# Substitutions in a nanobody against a Spy/CpxP family chaperone

An arginine projects from a helix of the target, the Spy/CpxP family protein refolding chaperone of Rivihabitans pingtungensis, placing a positive charge in a site it shares with histidines and hydrophobic side chains.

Target sequence: MGHHAMMDPAKVDARLDKLKTDLKLTSAQQGAWQRYAGFVREQAKQHREQFDKMREQTPPAHAPERLERMSEHMQLRMKSLEAMKEETRRFYDGLSESQKATFDQAMPQPRQGKRG

Starting nanobody (VHH) sequence: DVQLVESGGGLVQAGGSLGLSCAASGTIYFDSDMGWYRQAPGKQREMVATSLPYGLTKYADSAKGRFTISRDNAKNTVYLQMNSLKPEDTAVYYCNYYFVLAGINLDDYWGQGTQVTVSS

Here is the predicted structure of the unmutated complex.
């Protein structure tokens, strides 16, 4: 029915809950966490909306238009990344060294070739 | 959840060709990584080929020039065409779906694997 579309919000929440637990945040850090987590949820919502919109559209029949649509999507993703860089730095700078290590492990880099 | 089903494995003579496919179910983002890894007995699993977002691809050195990855987002399927096969290509080949959003790893799913055996 419609429940296949629910998986991403639940995944985002689950990952954020695990990160929050692993960071062992102090009371003083809770406000910064809520801002960071809220921003992540908003980025995930926007990404899902853009994906759903593109999935429902008929693919362009011609190569130049397919490249144009792809370029538009890449631009939106870049804008999202730039905003996430700023919010991530803001949250990260308030973490202890051990919390930073935990955060670094939870935020894997894009894959470079080998896993394992 | 995402489920991945590989097919196309089998026994082939050295110098031969084999095509693998991996059909994914569930929500599959087109700006995700889908790819093939392999593991030979006694060895660590290694990347063979990865389809990256926007038509980009990556190949292990051992695969370059012989293997071709392709992806059909409409069918949620990734393919690996393997040519000029060698006995050292013998391994279990695994399909992987990997998606990161906002720096968070949302999806990291593996198929059950398909055996490829290359006889000399």

All structures and effects on binding here come from computation, not from experiment. Residues are numbered sequentially along each chain, not by an antibody convention. Every substitution is in the binder, and each mutant is made from and compared with the working design, the best one so far.

1. Q: In CDR1, Ile28 grazes target Phe51. In CDR3, Tyr98 rests on target Arg111, while Leu106 contacts target Lys11 and Val12 and hydrogen-bonds through its backbone to Arg15. What do I28L, Y98R and L106I do together? A: The mutant ranks better and becomes the working design. Leu28 makes a backbone-to-backbone hydrogen bond with target Ala5, Arg98 lies against target Arg111 despite their like charges, and Ile106 contacts target Lys11 and Arg15, keeping the backbone bond. The pose shifts: binder Tyr29, for example, gains target Ala5 and Met7 but loses Phe51 and its hydrogen bond to Asp8. New contacts near the target's N-terminus may help, but no single substitution can be credited.

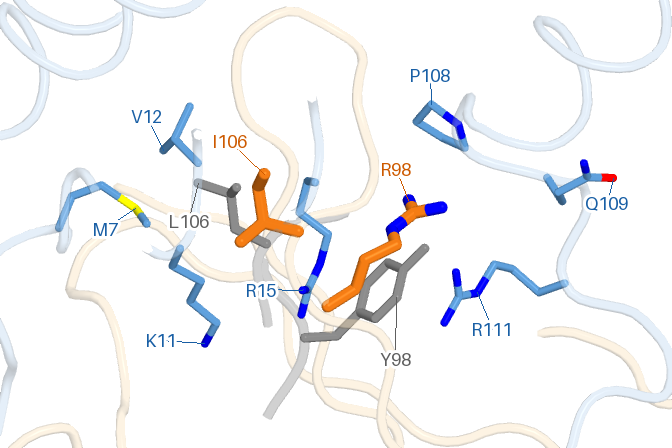
L106I and Y98R near target Lys11, Val12, Arg15 and Arg111, with old side chains gray, new ones orange and target residues blue. These views use one predicted model apiece and draw its polar contacts as dashes; only those that persist from model to model count as bonds in the text.

2. Q: CDR1's Phe30 contacts target Met1, His4, His47, Gln50, Phe51 and Met54, while CDR2's Tyr54 skims target Gln50 and His73. How does F30S with Y54G fare? A: Predicted affinity rises, and both substitutions are kept. Ser30 touches target His4 and Phe51, and Gly54 brushes target Arg69, Met70 and His73. Binder Asp33 gains a salt bridge to target Arg77, and binder Tyr29 and Asp31 reach target Lys11 and Phe51 respectively, although binder Phe99 leaves target His47. Removing bulk may let CDR1 settle more favorably.

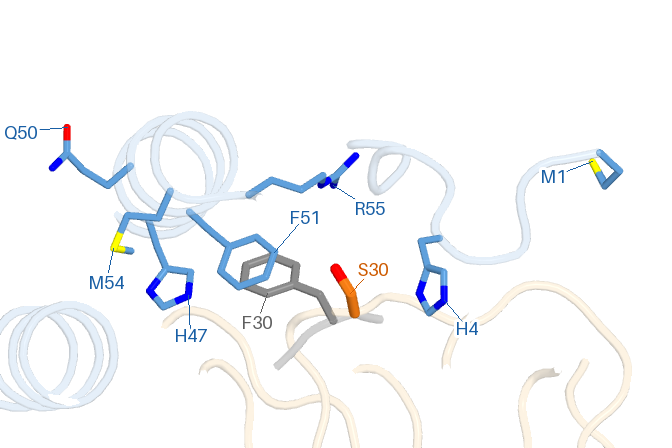
F30S beside target His4, His47, Phe51 and Met54.

3. Q: Binder Leu28 lightly touches target His3, His4 and Ala5. In CDR3, Leu101 sits on target Ala44 and His47, and Ile106 on target Lys11 and Val12. What follows from L28A, L101Y and I106V? A: The modelled interaction gets much weaker, and the mutant is dropped. No reliable pose emerges, so there are no new contacts to read. Tyrosine might crowd the target helix, or the smaller side chains might lose packing.

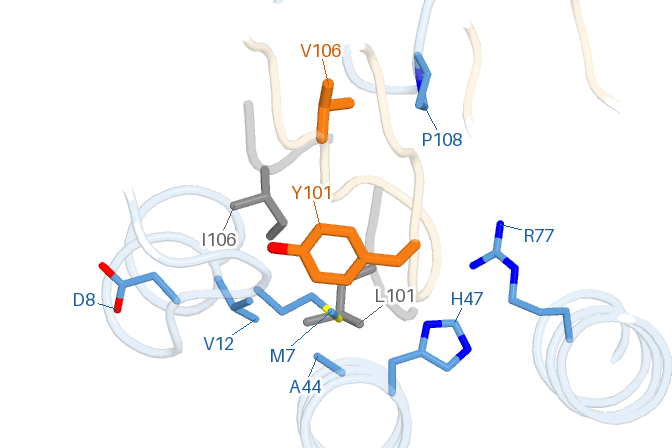
L101Y and I106V with target Val12, Ala44 and His47.

4. Q: Asp31 in CDR1 hydrogen-bonds to target His47, touches Phe51 and forms a salt bridge with Arg77. What is the effect of D31N alone? A: It is predicted to diminish binding sharply, so Asp31 stays. The mutant cannot be placed with confidence. Asparagine has nearly the same shape and can still hydrogen-bond, which suggests that the negative charge facing target Arg77 is what matters.

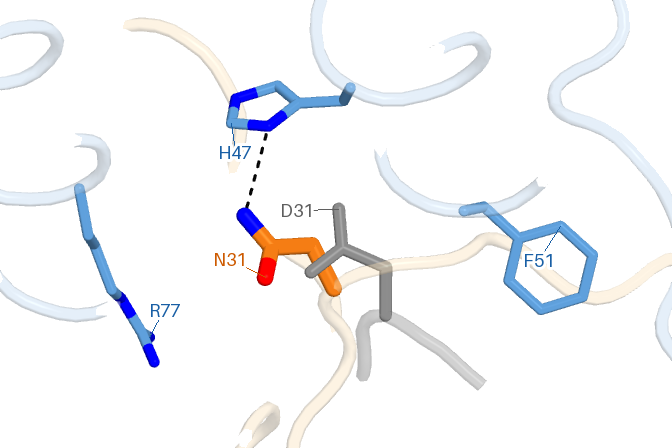
D31N among target His47, Phe51 and Arg77.

5. Q: Binder Ser30 rests against target His4 and Phe51. What happens with S30G? A: The mutant ranks far worse and is discarded, its binding geometry uncertain. Glycine removes the side chain and frees the backbone, so lost contact or a looser CDR1 could be responsible.

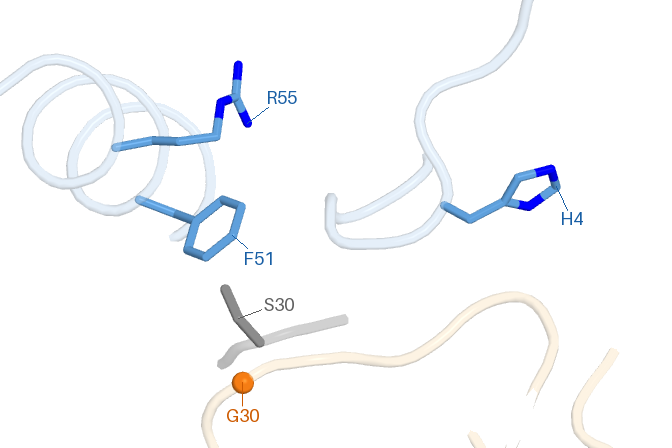
S30G near target His4, Phe51 and Arg55.

6. Q: CDR1's Asp33 pairs with the charge of target Arg77. How does D33S compare? A: Predicted affinity falls steeply, and the aspartate is retained. No dependable complex is found. Serine is polar but neutral, so the likely cost is the salt bridge, for which binder Asp31 apparently cannot compensate.

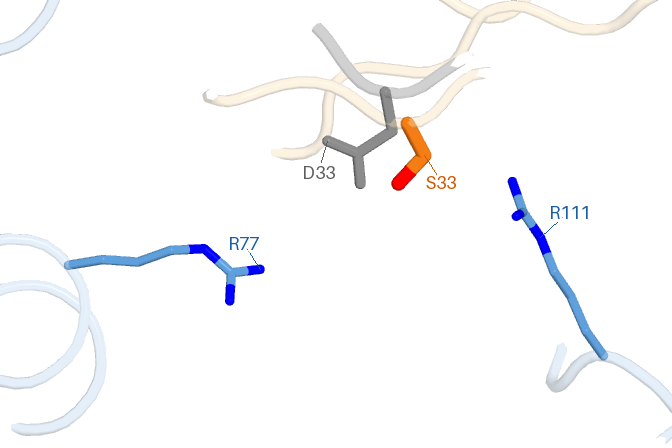
D33S with target Arg77 and Arg111.

7. Q: Binder Ser30 touches target His4 and Phe51. CDR3's Val100 and Asn105 both contact target Pro108, and Asn105 hydrogen-bonds to the backbone of target Ala106. What comes of S30D, V100M and N105F? A: The modelled interaction becomes far weaker, and none is kept. The pose is unresolved. Phenylalanine cannot supply asparagine's side-chain hydrogen bond, but the added charge or the longer methionine could also be at fault.

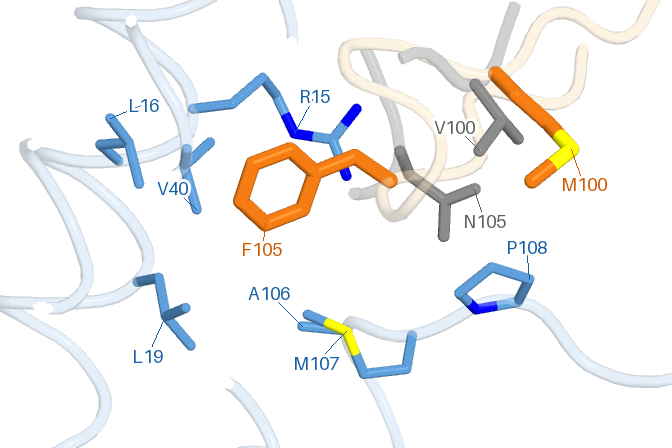
N105F and V100M near target Ala106, Met107 and Pro108.

8. Q: Leu52 in CDR2 only brushes target Arg77, while binder Ile106 contacts target Lys11 and Val12 and bonds through its backbone to Arg15. Where does L52Y with I106V rank? A: It ranks worse, leaving the working design unchanged. Tyr52 still hardly reaches target Arg77. Val106 keeps target Lys11 and the backbone bond but loses Val12. Binder Pro53 also parts from target His73, and binder Asn76 loses a hydrogen bond to target His3. Valine may be too short here, though its effect is not isolated.

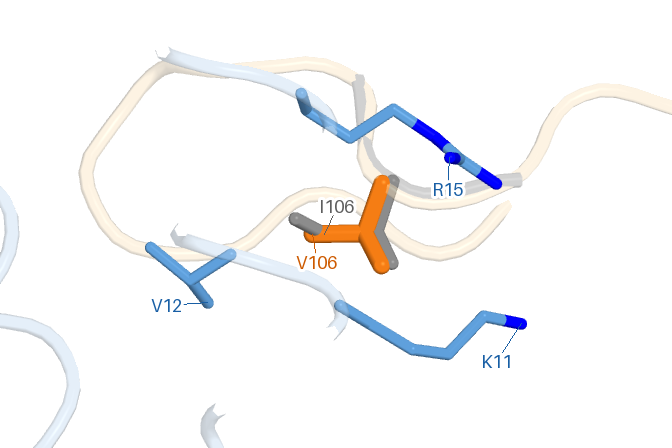
I106V beside target Lys11, Val12 and Arg15.

9. Q: Binder Asp33 bridges to target Arg77, and binder Arg98 lies against target Arg111 while hydrogen-bonding to the backbone of Gln109. What do D33T and R98S bring? A: The pair is predicted to diminish binding greatly and is set aside. The model settles on no clear arrangement. Losing the charge at position 33 may be enough, as D33S suggests, so little can be concluded about Ser98.

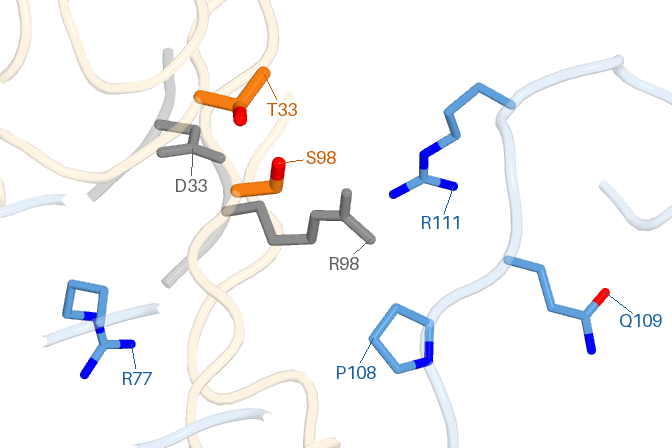
R98S and D33T with target Arg77, Gln109 and Arg111.

10. Q: Binder Asp31 engages target His47, Phe51 and Arg77. In CDR3, Arg98 contacts target Gln109 and Arg111, and Asp108 forms a salt bridge with that same Arg111. How do D31V, R98N and D108Y fare? A: Predicted affinity falls a long way, and the working design stands. No trustworthy pose results. Removing acidic partners from two target arginines is a plausible cause, consistent with D31N.

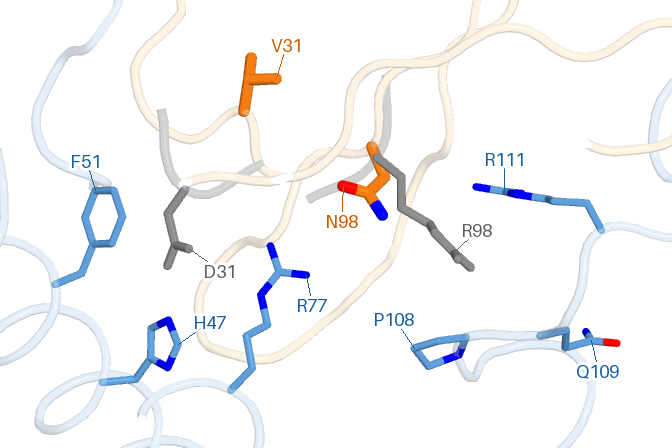
D31V and R98N, overlaid on the earlier design's pose, near target His47, Arg77 and Arg111.

11. Q: Binder Asp31 pairs with target Arg77, and CDR3's Gly103 lies just within reach of target Met84, Met107 and Pro108. What results from D31R with G103L? A: This mutant ranks much worse and is not carried forward. Its placement is uncertain, but reversing the charge probably sets up repulsion with target Arg77. Leucine may also fit poorly where glycine allows a tight turn.

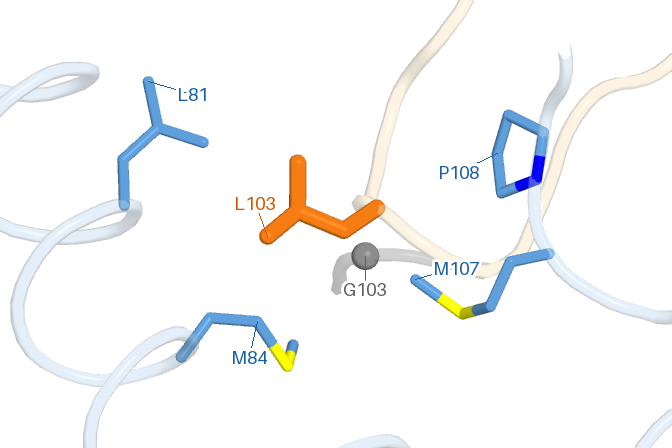
G103L among target Leu81, Met84, Met107 and Pro108.

12. Q: Binder Ser30 meets target His4 and Phe51, binder Gly54 skims target Arg69, Met70 and His73, and CDR3's Asp107 forms salt bridges with target Lys11 and Arg15. What about S30I, G54V and D107Y? A: The modelled interaction weakens greatly, so all three are rejected. With no reliable structure, the cause can only be inferred: tyrosine cannot replace the salt bridges, and branched side chains may strain the loops at the two small positions.

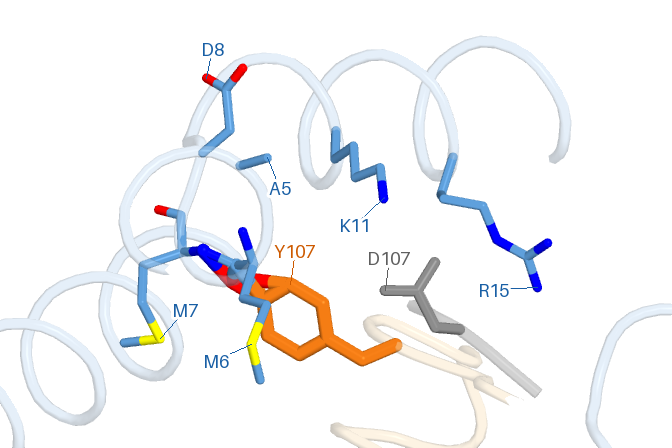
D107Y near target Asp8, Lys11 and Arg15.

13. Q: Binder Arg98 hydrogen-bonds to the backbone of target Gln109 and lies against the positively charged target Arg111. What does R98W do? A: It is predicted to boost binding and joins the working design. Trp98 gives up the hydrogen bond but contacts both target Pro108 and Arg111. The likely gain is relief from charge repulsion, together with a broad aromatic face that suits proline rings and arginine side chains.

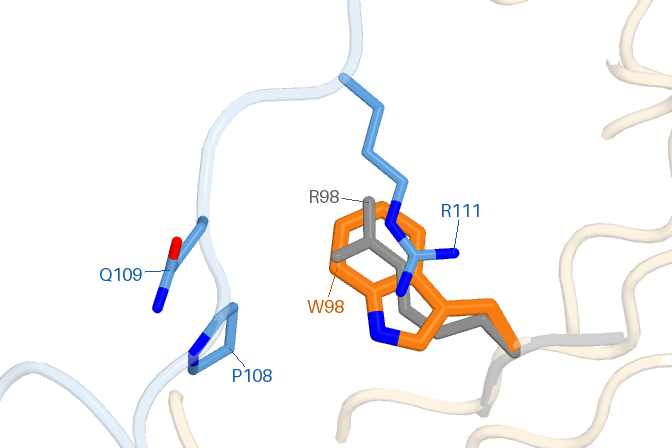
R98W beside target Pro108, Gln109 and Arg111.

14. Q: In CDR1, Ser30 touches target Phe51 and Asp33 pairs with target Arg77. CDR3's Ile104 nestles among target Leu16, Val40 and Met107. What follows from S30R, D33P and I104L? A: Predicted affinity falls sharply, and the mutant is abandoned. It yields no convincing pose. Proline removes the salt bridge and restricts the backbone, while arginine brings positive charge to a basic site. Either could mask whatever leucine does in the hydrophobic patch.

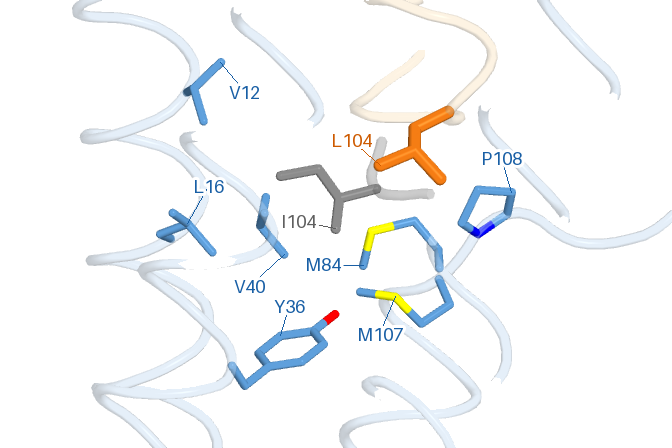
I104L, overlaid on the earlier design's pose, with target Leu16, Val40 and Met107.

15. Q: Binder Leu28 now makes only glancing contact with target Ala5. How does L28R rank? A: Far worse, so leucine remains. The mutant has no well-defined pose, and so slight an original contact does not explain the loss. Repulsion from target Lys11 is one possibility.

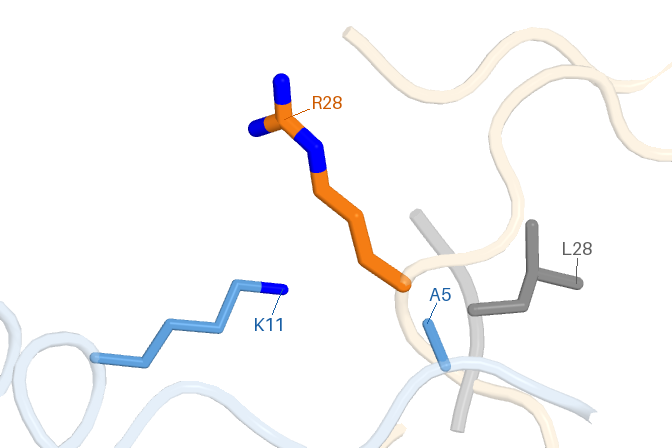
L28R, overlaid on the earlier design's pose, near target Ala5 and Lys11.

16. Q: In CDR2, Gly55 grazes target Met70, and Leu56 rests on target Met70 and Met74. CDR3's Tyr109 just reaches target Arg15. What is the effect of G55S, L56R and Y109M? A: The modelled interaction gets much weaker, and none is adopted. New contacts cannot be assigned reliably. A charged arginine probably suits the two methionines less well than leucine does, though the other substitutions may contribute.

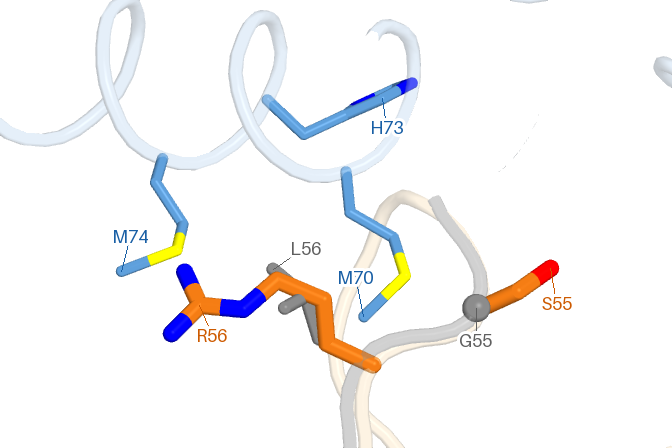
L56R and G55S, overlaid on the earlier design's pose, with target Met70, His73 and Met74.

The best design overall is mutant 13, which ranks far better than the start and has a confidently predicted interface. Relative to the starting nanobody, it carries I28L, F30S, Y54G, Y98W and L106I.

Final sequence: DVQLVESGGGLVQAGGSLGLSCAASGTLYSDSDMGWYRQAPGKQREMVATSLPGGLTKYADSAKGRFTISRDNAKNTVYLQMNSLKPEDTAVYYCNYWFVLAGINIDDYWGQGTQVTVSS

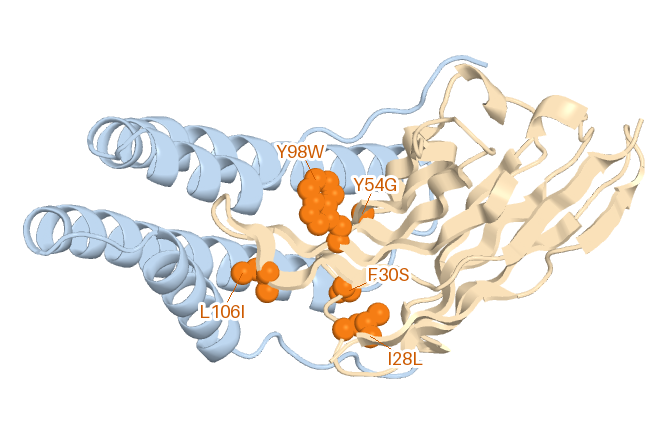
The whole final complex, with the target pale blue, the binder pale orange and side chains that differ from the start as orange spheres.

The predictions favor a binder that meets this target's positive charges with acidic side chains. The clearest cases are binder Asp31 and Asp33, which share target Arg77 and each fare badly when replaced singly by a neutral residue. Binder Asp107 pairs with target Lys11 and Arg15, and binder Asp108 with target Arg111, though these are changed only alongside other positions.

Around the charges, the models favor hydrophobic packing. Tryptophan at binder position 98, against target Pro108 and Arg111, has direct support. Contacts and combined substitutions also point to aliphatic side chains at binder positions 56, 101, 104 and 106, which lie against the target's helices. Serine at 30 and glycine at 54 are favored as a pair over the original aromatics.

The predictions argue against neutralizing the CDR1 aspartates, trimming position 30 to glycine, and placing arginine at 28, where even a residue with little target contact proves sensitive to change.